Student: The target is phosphoserine phosphatase from Streptococcus: MIKGLLVMDVDSTLIMEEAIDLLAIEAGVGKQVAALTDAAMRGELDFEEALKKRVALLKGLPVTILTDILSSIHFTPGAYELIKECHKRQMKVGLVSGGFHETIDILAKQLQVDYVKANRLGVKGGFLTGEVEGEIVTKEVKKIKLKEWASENHLDLSQTIAMGDGANDLPMIKSAGVGIAFCAKPIVREEAAYQINEKNLLKVFDIIDANEN

The starting design is a 64-residue minibinder: MSELEERLRDFFERYFRAGPGEGRNKYREERIALFDEVIDDPEQFALFERLGFAYQKKFAEEFR

Predicted starting complex, target first:
Amino acid sequence: MIKGLLVMDVDSTLIMEEAIDLLAIEAGVGKQVAALTDAAMRGELDFEEALKKRVALLKGLPVTILTDILSSIHFTPGAYELIKECHKRQMKVGLVSGGFHETIDILAKQLQVDYVKANRLGVKGGFLTGEVEGEIVTKEVKKIKLKEWASENHLDLSQTIAMGDGANDLPMIKSAGVGIAFCAKPIVREEAAYQINEKNLLKVFDIIDANEN
Amino acid sequence: MSELEERLRDFFERYFRAGPGEGRNKYREERIALFDEVIDDPEQFALFERLGFAYQKKFAEEFR
Repeated sequence: MIKGLLVMDVDSTLIMEEAIDLLAIEAGVGKQVAALTDAAMRGELDFEEALKKRVALLKGLPVTILTDILSSIHFTPGAYELIKECHKRQMKVGLVSGGFHETIDILAKQLQVDYVKANRLGVKGGFLTGEVEGEIVTKEVKKIKLKEWASENHLDLSQTIAMGDGANDLPMIKSAGVGIAFCAKPIVREEAAYQINEKNLLKVFDIIDANEN
Repeated sequence: MSELEERLRDFFERYFRAGPGEGRNKYREERIALFDEVIDDPEQFALFERLGFAYQKKFAEEFR
């Protein structure tokens, strides 16, 4: 019997890094990616447009670049123990990410994470097409996946925990029974009911345990 | 050897020799143009794929 669901962001939450930044460096397009990110932050590009333009810079690269960055990724302290303890408590764990399945699925398998929703890159013959395939992971998609995974496990939203660091996690965080800002931006800390302000994922259980009767 | 094959071999040699990171950025536009040239022709794309994999493997062994 599944008793709970934890859904969390990947970049700067499950892992210490931003995977897109590592990918840009590895691909040699860091300056171009930074310029597009800056334009999006200034409101000159919307979120989906910025994503598509950054991905277009990757056209023609071998898909193996997405695994090459794995050596530069470090799990946030407590990541392995977090998943093990969740499973011991009969809880499922899901990841929602603006990053890419091609990298994140490997990390998820290493930690035995139960569910993953991320962006997917177009691939032809082992090379990136420069396209984003399928549904783009927006803040609304993150909230929807929380609800869908909860429903799949016959859970009410009050039995869910959501955790992330960015404004794009807020709809998901606010929908969960326990919403946690994890080493988060000020706006996220102000809007979430709970916060963890150190790089230690096991602190989630301090919050969970305090909310049990 | 076809003219396309010669161009692809020359490109992949220069591209993968540069190693990962900033060195490859100067070849980005050429990479995209070659990919766009071959993507819709199955025989040309198969050649691109075969050579790309071969050169990637070649230089991965040299950079170990």

How does it sit on the target?

Tutor: Every structure and binding verdict here comes from computation, not from experiment. The binder's three helices cover two target loops, Lys59 to Pro62 and Lys124 to Thr129. From helix 1, Tyr15 and Phe16 rest on target Leu61 and Pro62. In helix 2, Arg31 hydrogen-bonds to the backbone of target Leu57 and Lys59, Phe35 spans both loops, and Asp36 forms a salt bridge with target Lys59. Helix 3 sets Phe48 and Glu49 against target Phe127.

Student: Call the best design at each step the parent sequence. What do p.Arg28Val and p.Gln56Tyr do?

Tutor: This variant is far superior by the score and becomes the parent sequence. In helix 2, Arg28 lies against target Leu57, whereas the compact Val28 meets target Val29. In helix 3, Tyr56 keeps the glutamine's contacts with target Pro62 and Thr64 and extends a hydrogen bond to target Asp68. Binder Tyr15, Gly21 and Asn25 also gain hydrogen bonds to the target backbone. A closer fit probably helps, though neither mutation can take sole credit.

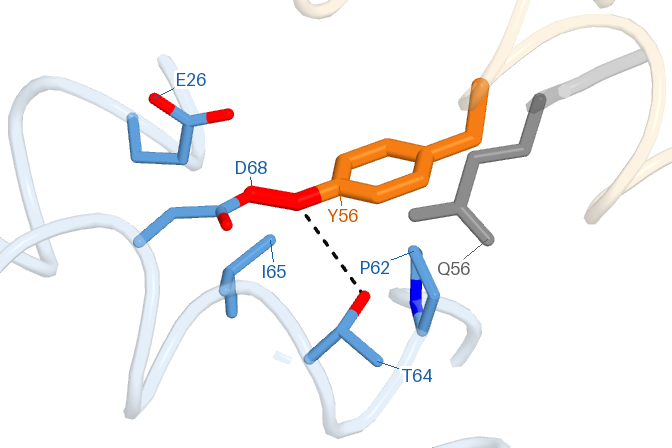
The p.Gln56Tyr mutation, with the old side chain gray, the new one orange, and target residues including Pro62, Thr64 and Asp68 blue. Only one of the repeated predictions is pictured each time, with dashes for its possible hydrogen bonds; only those that persist from model to model count as bonds in the text.

Student: What about p.Arg31Trp, p.Phe48Trp, p.Gly52Met and p.Phe53Ile?

Tutor: By the score, that is far inferior, and it has no reliable placement. In the parent sequence, positions 48, 52 and 53 gather around target Phe127. Tryptophan cannot reproduce Arg31's spread of hydrogen bonds to the target backbone, which is one possible cause.

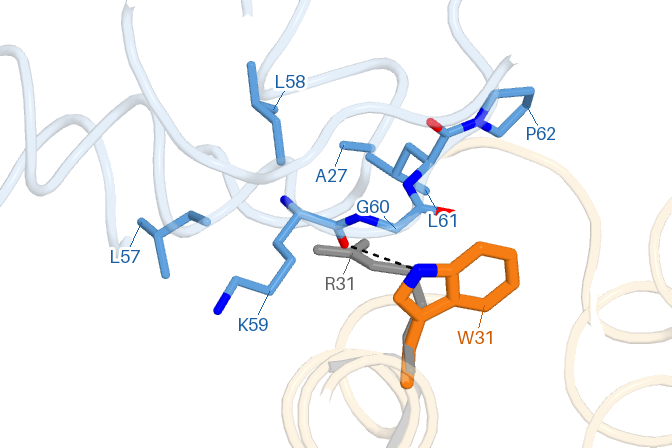
The p.Arg31Trp mutation beside target Ala27 and Leu57 through Pro62.

Student: And p.Pro20Tyr, p.Phe48Thr, p.Tyr56Leu and p.Arg64Asn?

Tutor: This variant is also far inferior by the score, with its position uncertain. It removes Pro20 from beside target Glu26, the ring against target Phe127, the hydroxyl at position 56, and the charge that pairs Arg64 with target Glu26 and Asp68. Any of these could matter.

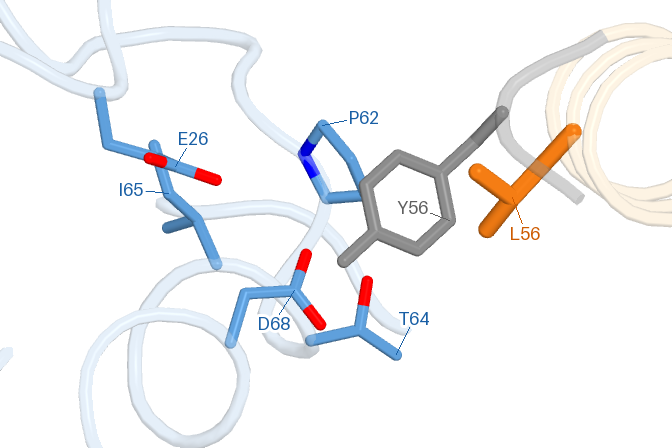
The p.Tyr56Leu mutation near target Pro62, Thr64 and Asp68.

Student: How does p.Asp10Ser fare?

Tutor: It is level with the parent sequence by the score and is not kept. Neither residue at this helix 1 position makes lasting contact with the target.

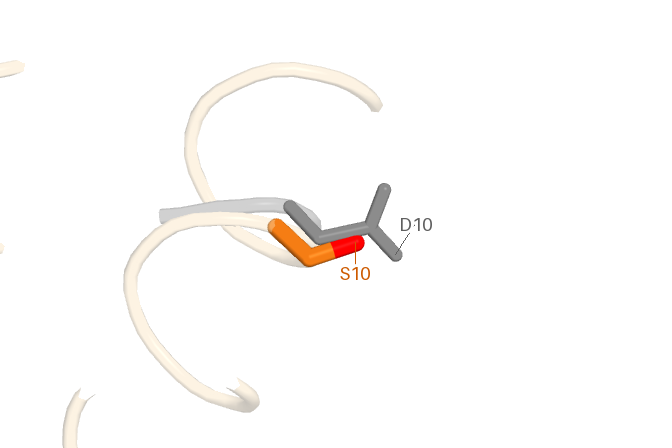
The p.Asp10Ser mutation, with no target residue near enough to draw.

Student: What does p.Phe48Trp do alone?

Tutor: It is superior by the score and is carried forward. Trp48 keeps the phenylalanine's contact with target Phe127 and also reaches target Gly60, which binder Arg31 stops touching. The larger ring seems to help by bridging the loops, where glycine leaves the backbone exposed. A useful mutation can therefore hide in a losing group, as this one does earlier.

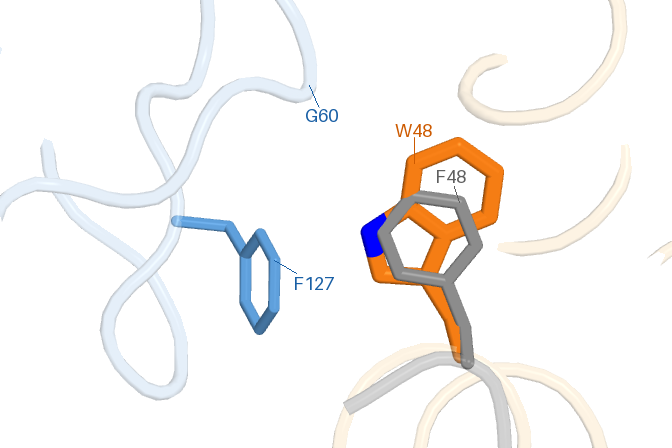
The p.Phe48Trp mutation with target Gly60 and Phe127.

Student: What about p.Arg24Ala, p.Arg31Trp, p.Phe35Tyr and p.Glu49Ser?

Tutor: The combination is far inferior by the score and yields no trustworthy complex. It gives up Arg24's salt bridge to target Glu26 and Arg31's hydrogen-bonding pattern, while altering Phe35 and Glu49 beside target Phe127. Their effects cannot be separated.

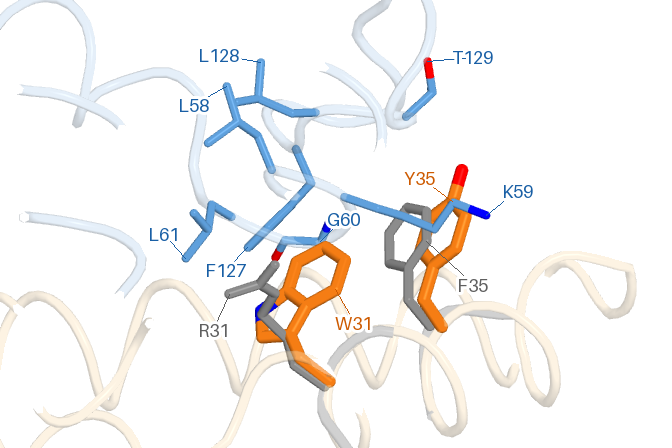
The p.Arg31Trp and p.Phe35Tyr mutations, overlaid on the earlier pose, near target Lys59, Gly60 and Phe127.

Student: And p.Val28Ala, p.Ile39Glu, p.Trp48Tyr and p.Gly52Ala?

Tutor: Far inferior by the score, despite new contacts. Glu39 pairs with target Lys59, Tyr48 hydrogen-bonds to the backbone of target Gly60, and Ala52 meets target Phe127. But Ala28 only grazes target Val29, Arg24 lets go of target Glu26, and Arg31 loses its bond to target Ala27. Those losses may outweigh the gains.

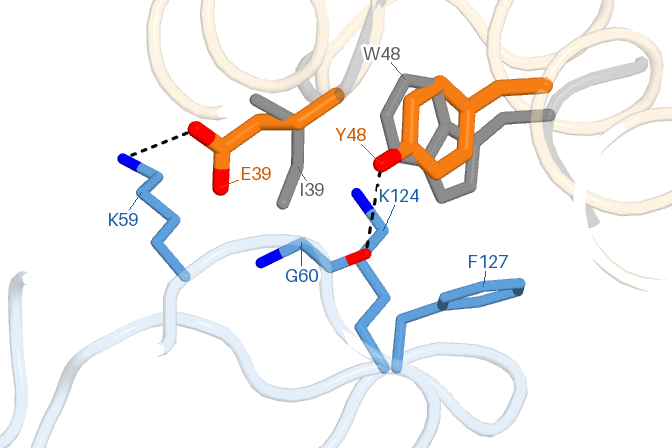
The p.Trp48Tyr and p.Ile39Glu mutations with target Lys59, Gly60, Lys124 and Phe127.

Student: What happens with p.Ile32Tyr?

Tutor: The score is about unchanged, so the parent sequence stays. Like isoleucine, this helix 2 tyrosine touches target Lys59, and it adds packing and a backbone hydrogen bond at target Leu57. The contacts do not explain why that brings no gain.

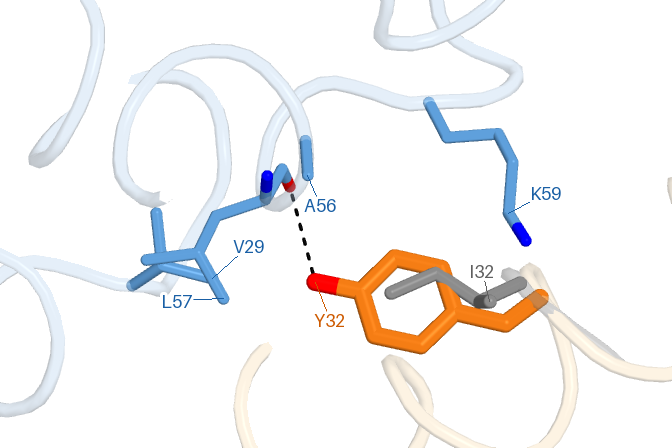
The p.Ile32Tyr mutation beside target Leu57 and Lys59.

Student: How about p.Arg24Leu with p.Phe35Pro?

Tutor: That pair is far inferior by the score, and no dependable pose emerges. Leucine cannot form the salt bridge to target Glu26. Proline removes the ring spanning both target loops and, lacking a backbone amide hydrogen, may distort helix 2.

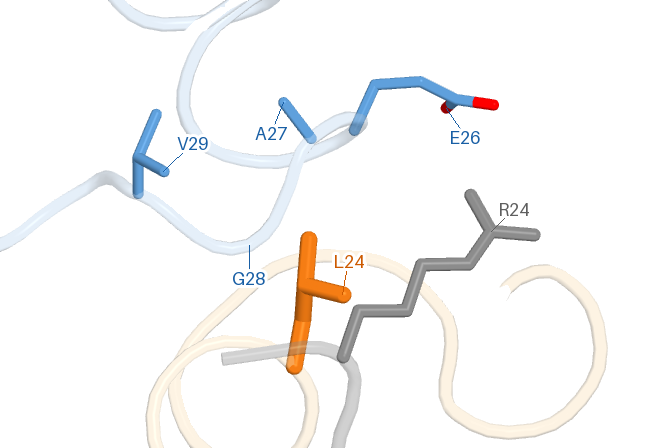
The p.Arg24Leu mutation, overlaid on the earlier pose, near target Glu26 through Val29.

Student: And p.Glu49Ile?

Tutor: This mutation alone is far inferior by the score, leaving the binder's placement unresolved. Glu49 lies along target Gly125 and Phe127 without a salt bridge. Branched isoleucine may fit that loop poorly, but the contacts hardly account for so large an effect.

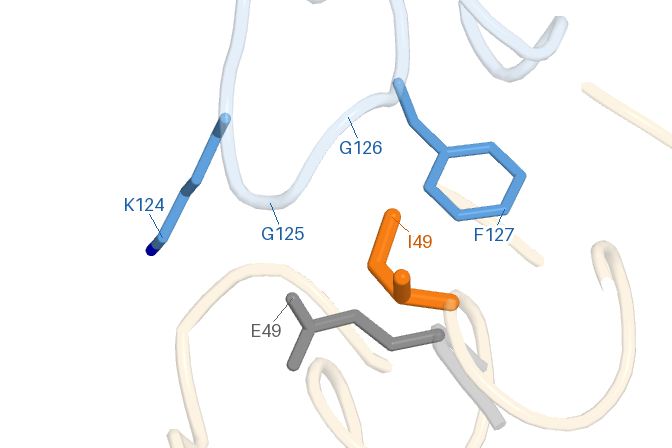
The p.Glu49Ile mutation, overlaid on the earlier pose, beside target Lys124 through Phe127.

Student: What do p.Ile39Trp, p.Gly52Phe and p.Tyr56Phe give?

Tutor: A rough tie by the score, so none is kept. Trp39 adds contact with target Thr129, and Phe52 reaches target Pro62 and Phe127. However, Phe56 loses the tyrosine's hold on target Pro62 and Asp68, and binder Tyr15 and Gly21 lose hydrogen bonds. Gains and losses appear to cancel.

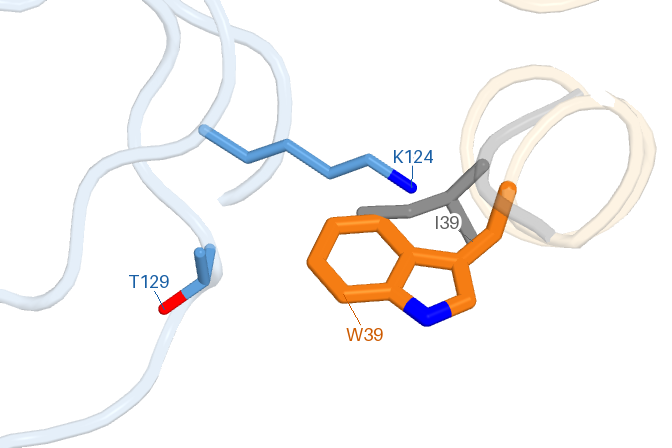
The p.Ile39Trp mutation with target Lys124 and Thr129.

Student: What about p.Phe35Met, p.Ile39Val and p.Phe45Met?

Tutor: By the score, this variant is far inferior. Val39 preserves the contacts with target Lys124, but Met35 no longer reaches target Phe127 or Thr129, and Met45 loses target Gly125. Flat rings probably cover these loops better than flexible chains do.

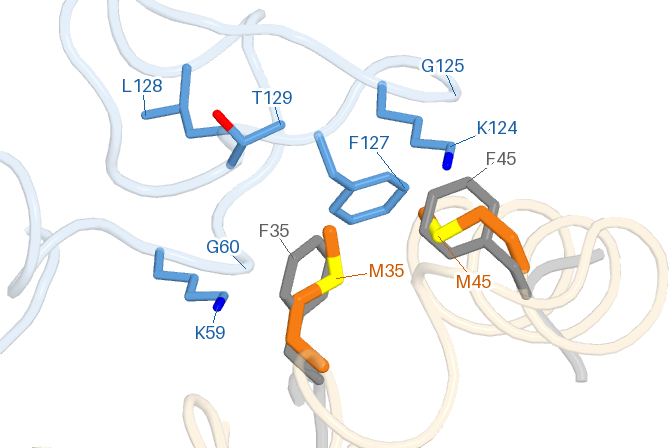
The p.Phe35Met and p.Phe45Met mutations near target Lys59, Gly60, Lys124 and Phe127.

Student: And p.Gly19Pro, p.Ile32Tyr and p.Glu62Leu?

Tutor: Together they are superior by the score, and all enter the parent sequence. Tyr32 again adds contacts with target Leu57, and binder Val28 now touches target Gly28. Since p.Ile32Tyr alone is neutral, at least one companion seems to matter, although neither steadily contacts the target. Pro19 might stiffen its loop, or Leu62 might stabilize helix 3.

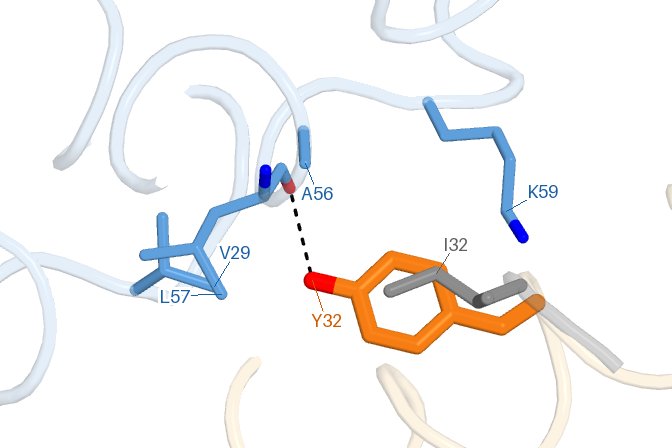
The p.Ile32Tyr mutation with target Val29, Ala56, Leu57 and Lys59.

Student: How do p.Asp10Ser, p.Asn25Glu, p.Ile39Val and p.Asp40Asn fare?

Tutor: This variant is superior by the score and replaces the parent sequence. In helix 2, Glu25 trades the asparagine's hydrogen bonds with target Gly28 and Gln32 for a salt bridge with target Lys31. Binder Tyr15 gains a bond to the backbone of target Glu26. Val39 keeps its backbone bond to target Lys124 but loses the packing, Asn40 merely brushes that lysine, and Ser10 stays clear. The new charge pair is a plausible contributor, though it is not isolated.

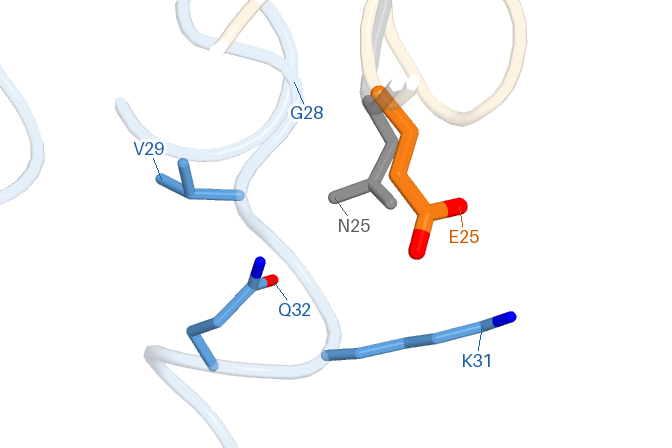
The p.Asn25Glu mutation near target Gly28, Lys31 and Gln32.

Student: What about p.Phe16Leu with p.Gly21Trp?

Tutor: The result is far inferior by the score. Leu16 loses the ring's contact with target Pro62, Trp21 loses glycine's backbone bond to target Ile25, and Arg24 parts from target Glu26. The binder loop may need a shape that glycine adopts more easily.

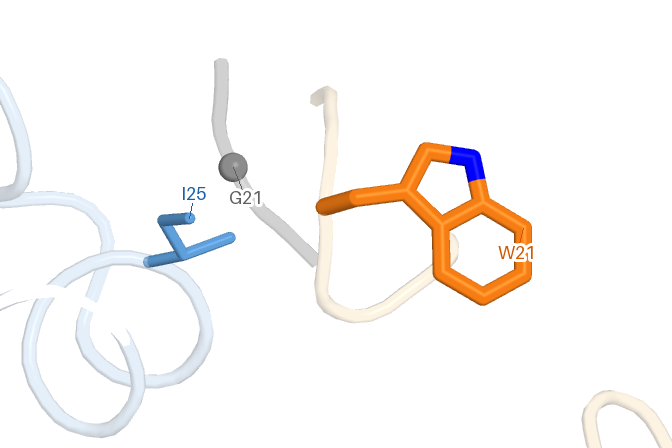
The p.Gly21Trp mutation beside target Ile25.

Student: And p.Arg24Ser, p.Arg31Leu and p.Tyr32Asp?

Tutor: Far inferior by the score, and the binder is modelled in a different pose. The old side chains bond to target Glu26, Ala27, Leu57 and Lys59, whereas Leu31 and Asp32 lie against target Tyr80 and Ser24 skims target Gln112. This suggests that the original trio helps locate helix 2.

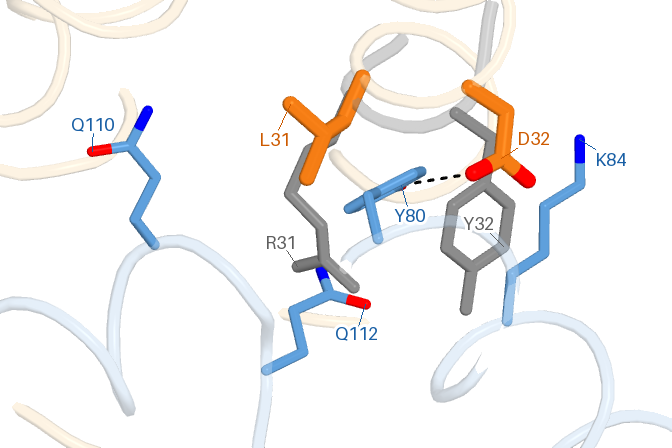
The p.Arg31Leu and p.Tyr32Asp mutations, with the old binder overlaid on the new pose, near target Tyr80, Lys84 and Gln112.

Student: What do p.Pro20Trp and p.Arg31Glu do?

Tutor: They make a variant far inferior by the score, with no credible docking. Tryptophan adds bulk where Pro20 meets target Ile25. Glutamate cannot donate Arg31's hydrogen bonds, and its negative charge probably suits the target's backbone carbonyls poorly.

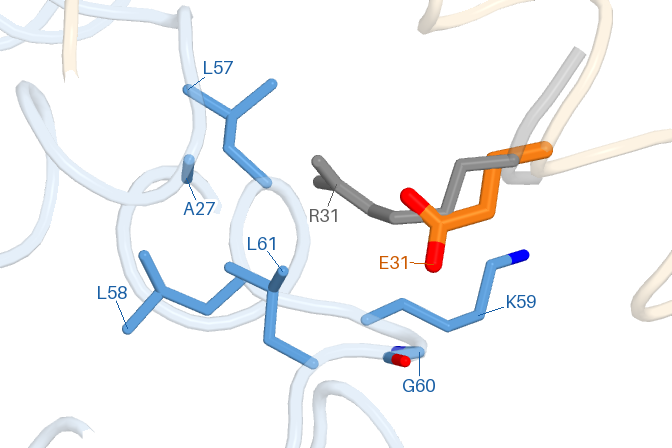
The p.Arg31Glu mutation, overlaid on the earlier pose, near target Ala27, Leu57 and Lys59.

Student: How about p.Glu25Lys, p.Phe35Arg and p.Phe53Thr?

Tutor: That variant is inferior by the score. Lys25 loses the salt bridge to target Lys31, although binder Glu22 takes one up. Arg35 retains target Lys59 but not Gly60 or Thr129, and Thr53 gives up most of the ring's contact with target Gly126 and Phe127. Thinner coverage of the loops may contribute.

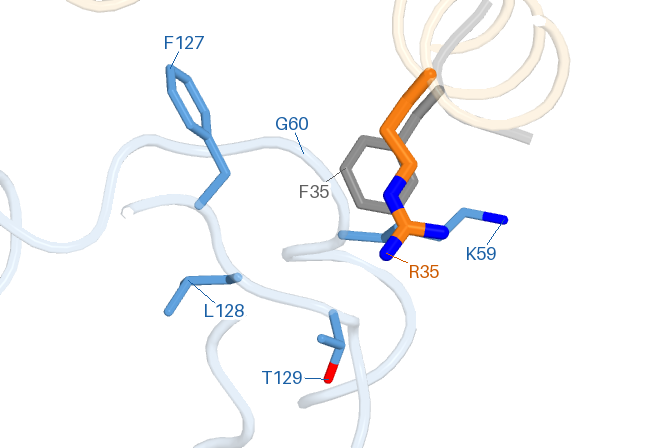
The p.Phe35Arg mutation near target Lys59, Gly60 and Thr129.

Student: Which design comes out best overall?

Tutor: The current parent sequence, which is far superior to the start by the score and has a confidently predicted interface. It carries p.Asp10Ser, p.Gly19Pro, p.Asn25Glu, p.Arg28Val, p.Ile32Tyr, p.Ile39Val, p.Asp40Asn, p.Phe48Trp, p.Gln56Tyr and p.Glu62Leu: MSELEERLRSFFERYFRAPPGEGREKYVEERYALFDEVVNDPEQFALWERLGFAYYKKFAELFR

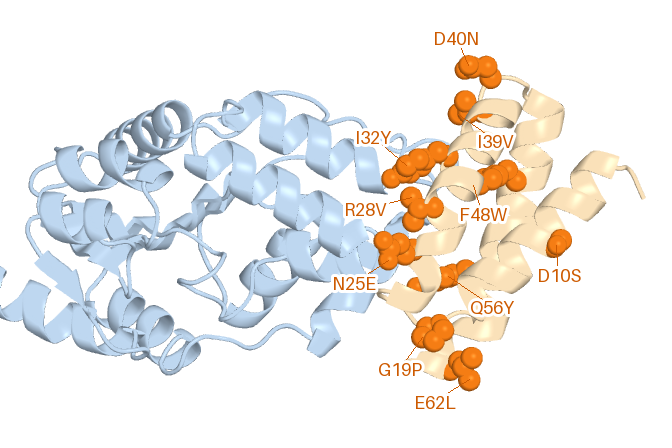
The whole final complex, with the target pale blue, the binder pale orange, and side chains that differ from the start as orange spheres.

Student: So what does this target want from a binder?

Tutor: The predictions favor aromatic cover over its loops, from binder Phe16, Phe35, Phe45, Trp48 and Phe53, with Glu49 alongside. They favor Arg31 donating hydrogen bonds to the target backbone, compact Val28 against target Val29, Tyr56 reaching target Asp68, and Gly21 beside target Ile25. They also favor complementary charges, with Arg24 facing target Glu26 and Glu25 facing target Lys31.

Single mutations support Trp48 and Glu49, while the rest is inferred from grouped changes. For predicted binding, avoid isoleucine at binder position 49, replacing Arg24, Arg31 or Phe35, and adding new contacts at the expense of these established ones.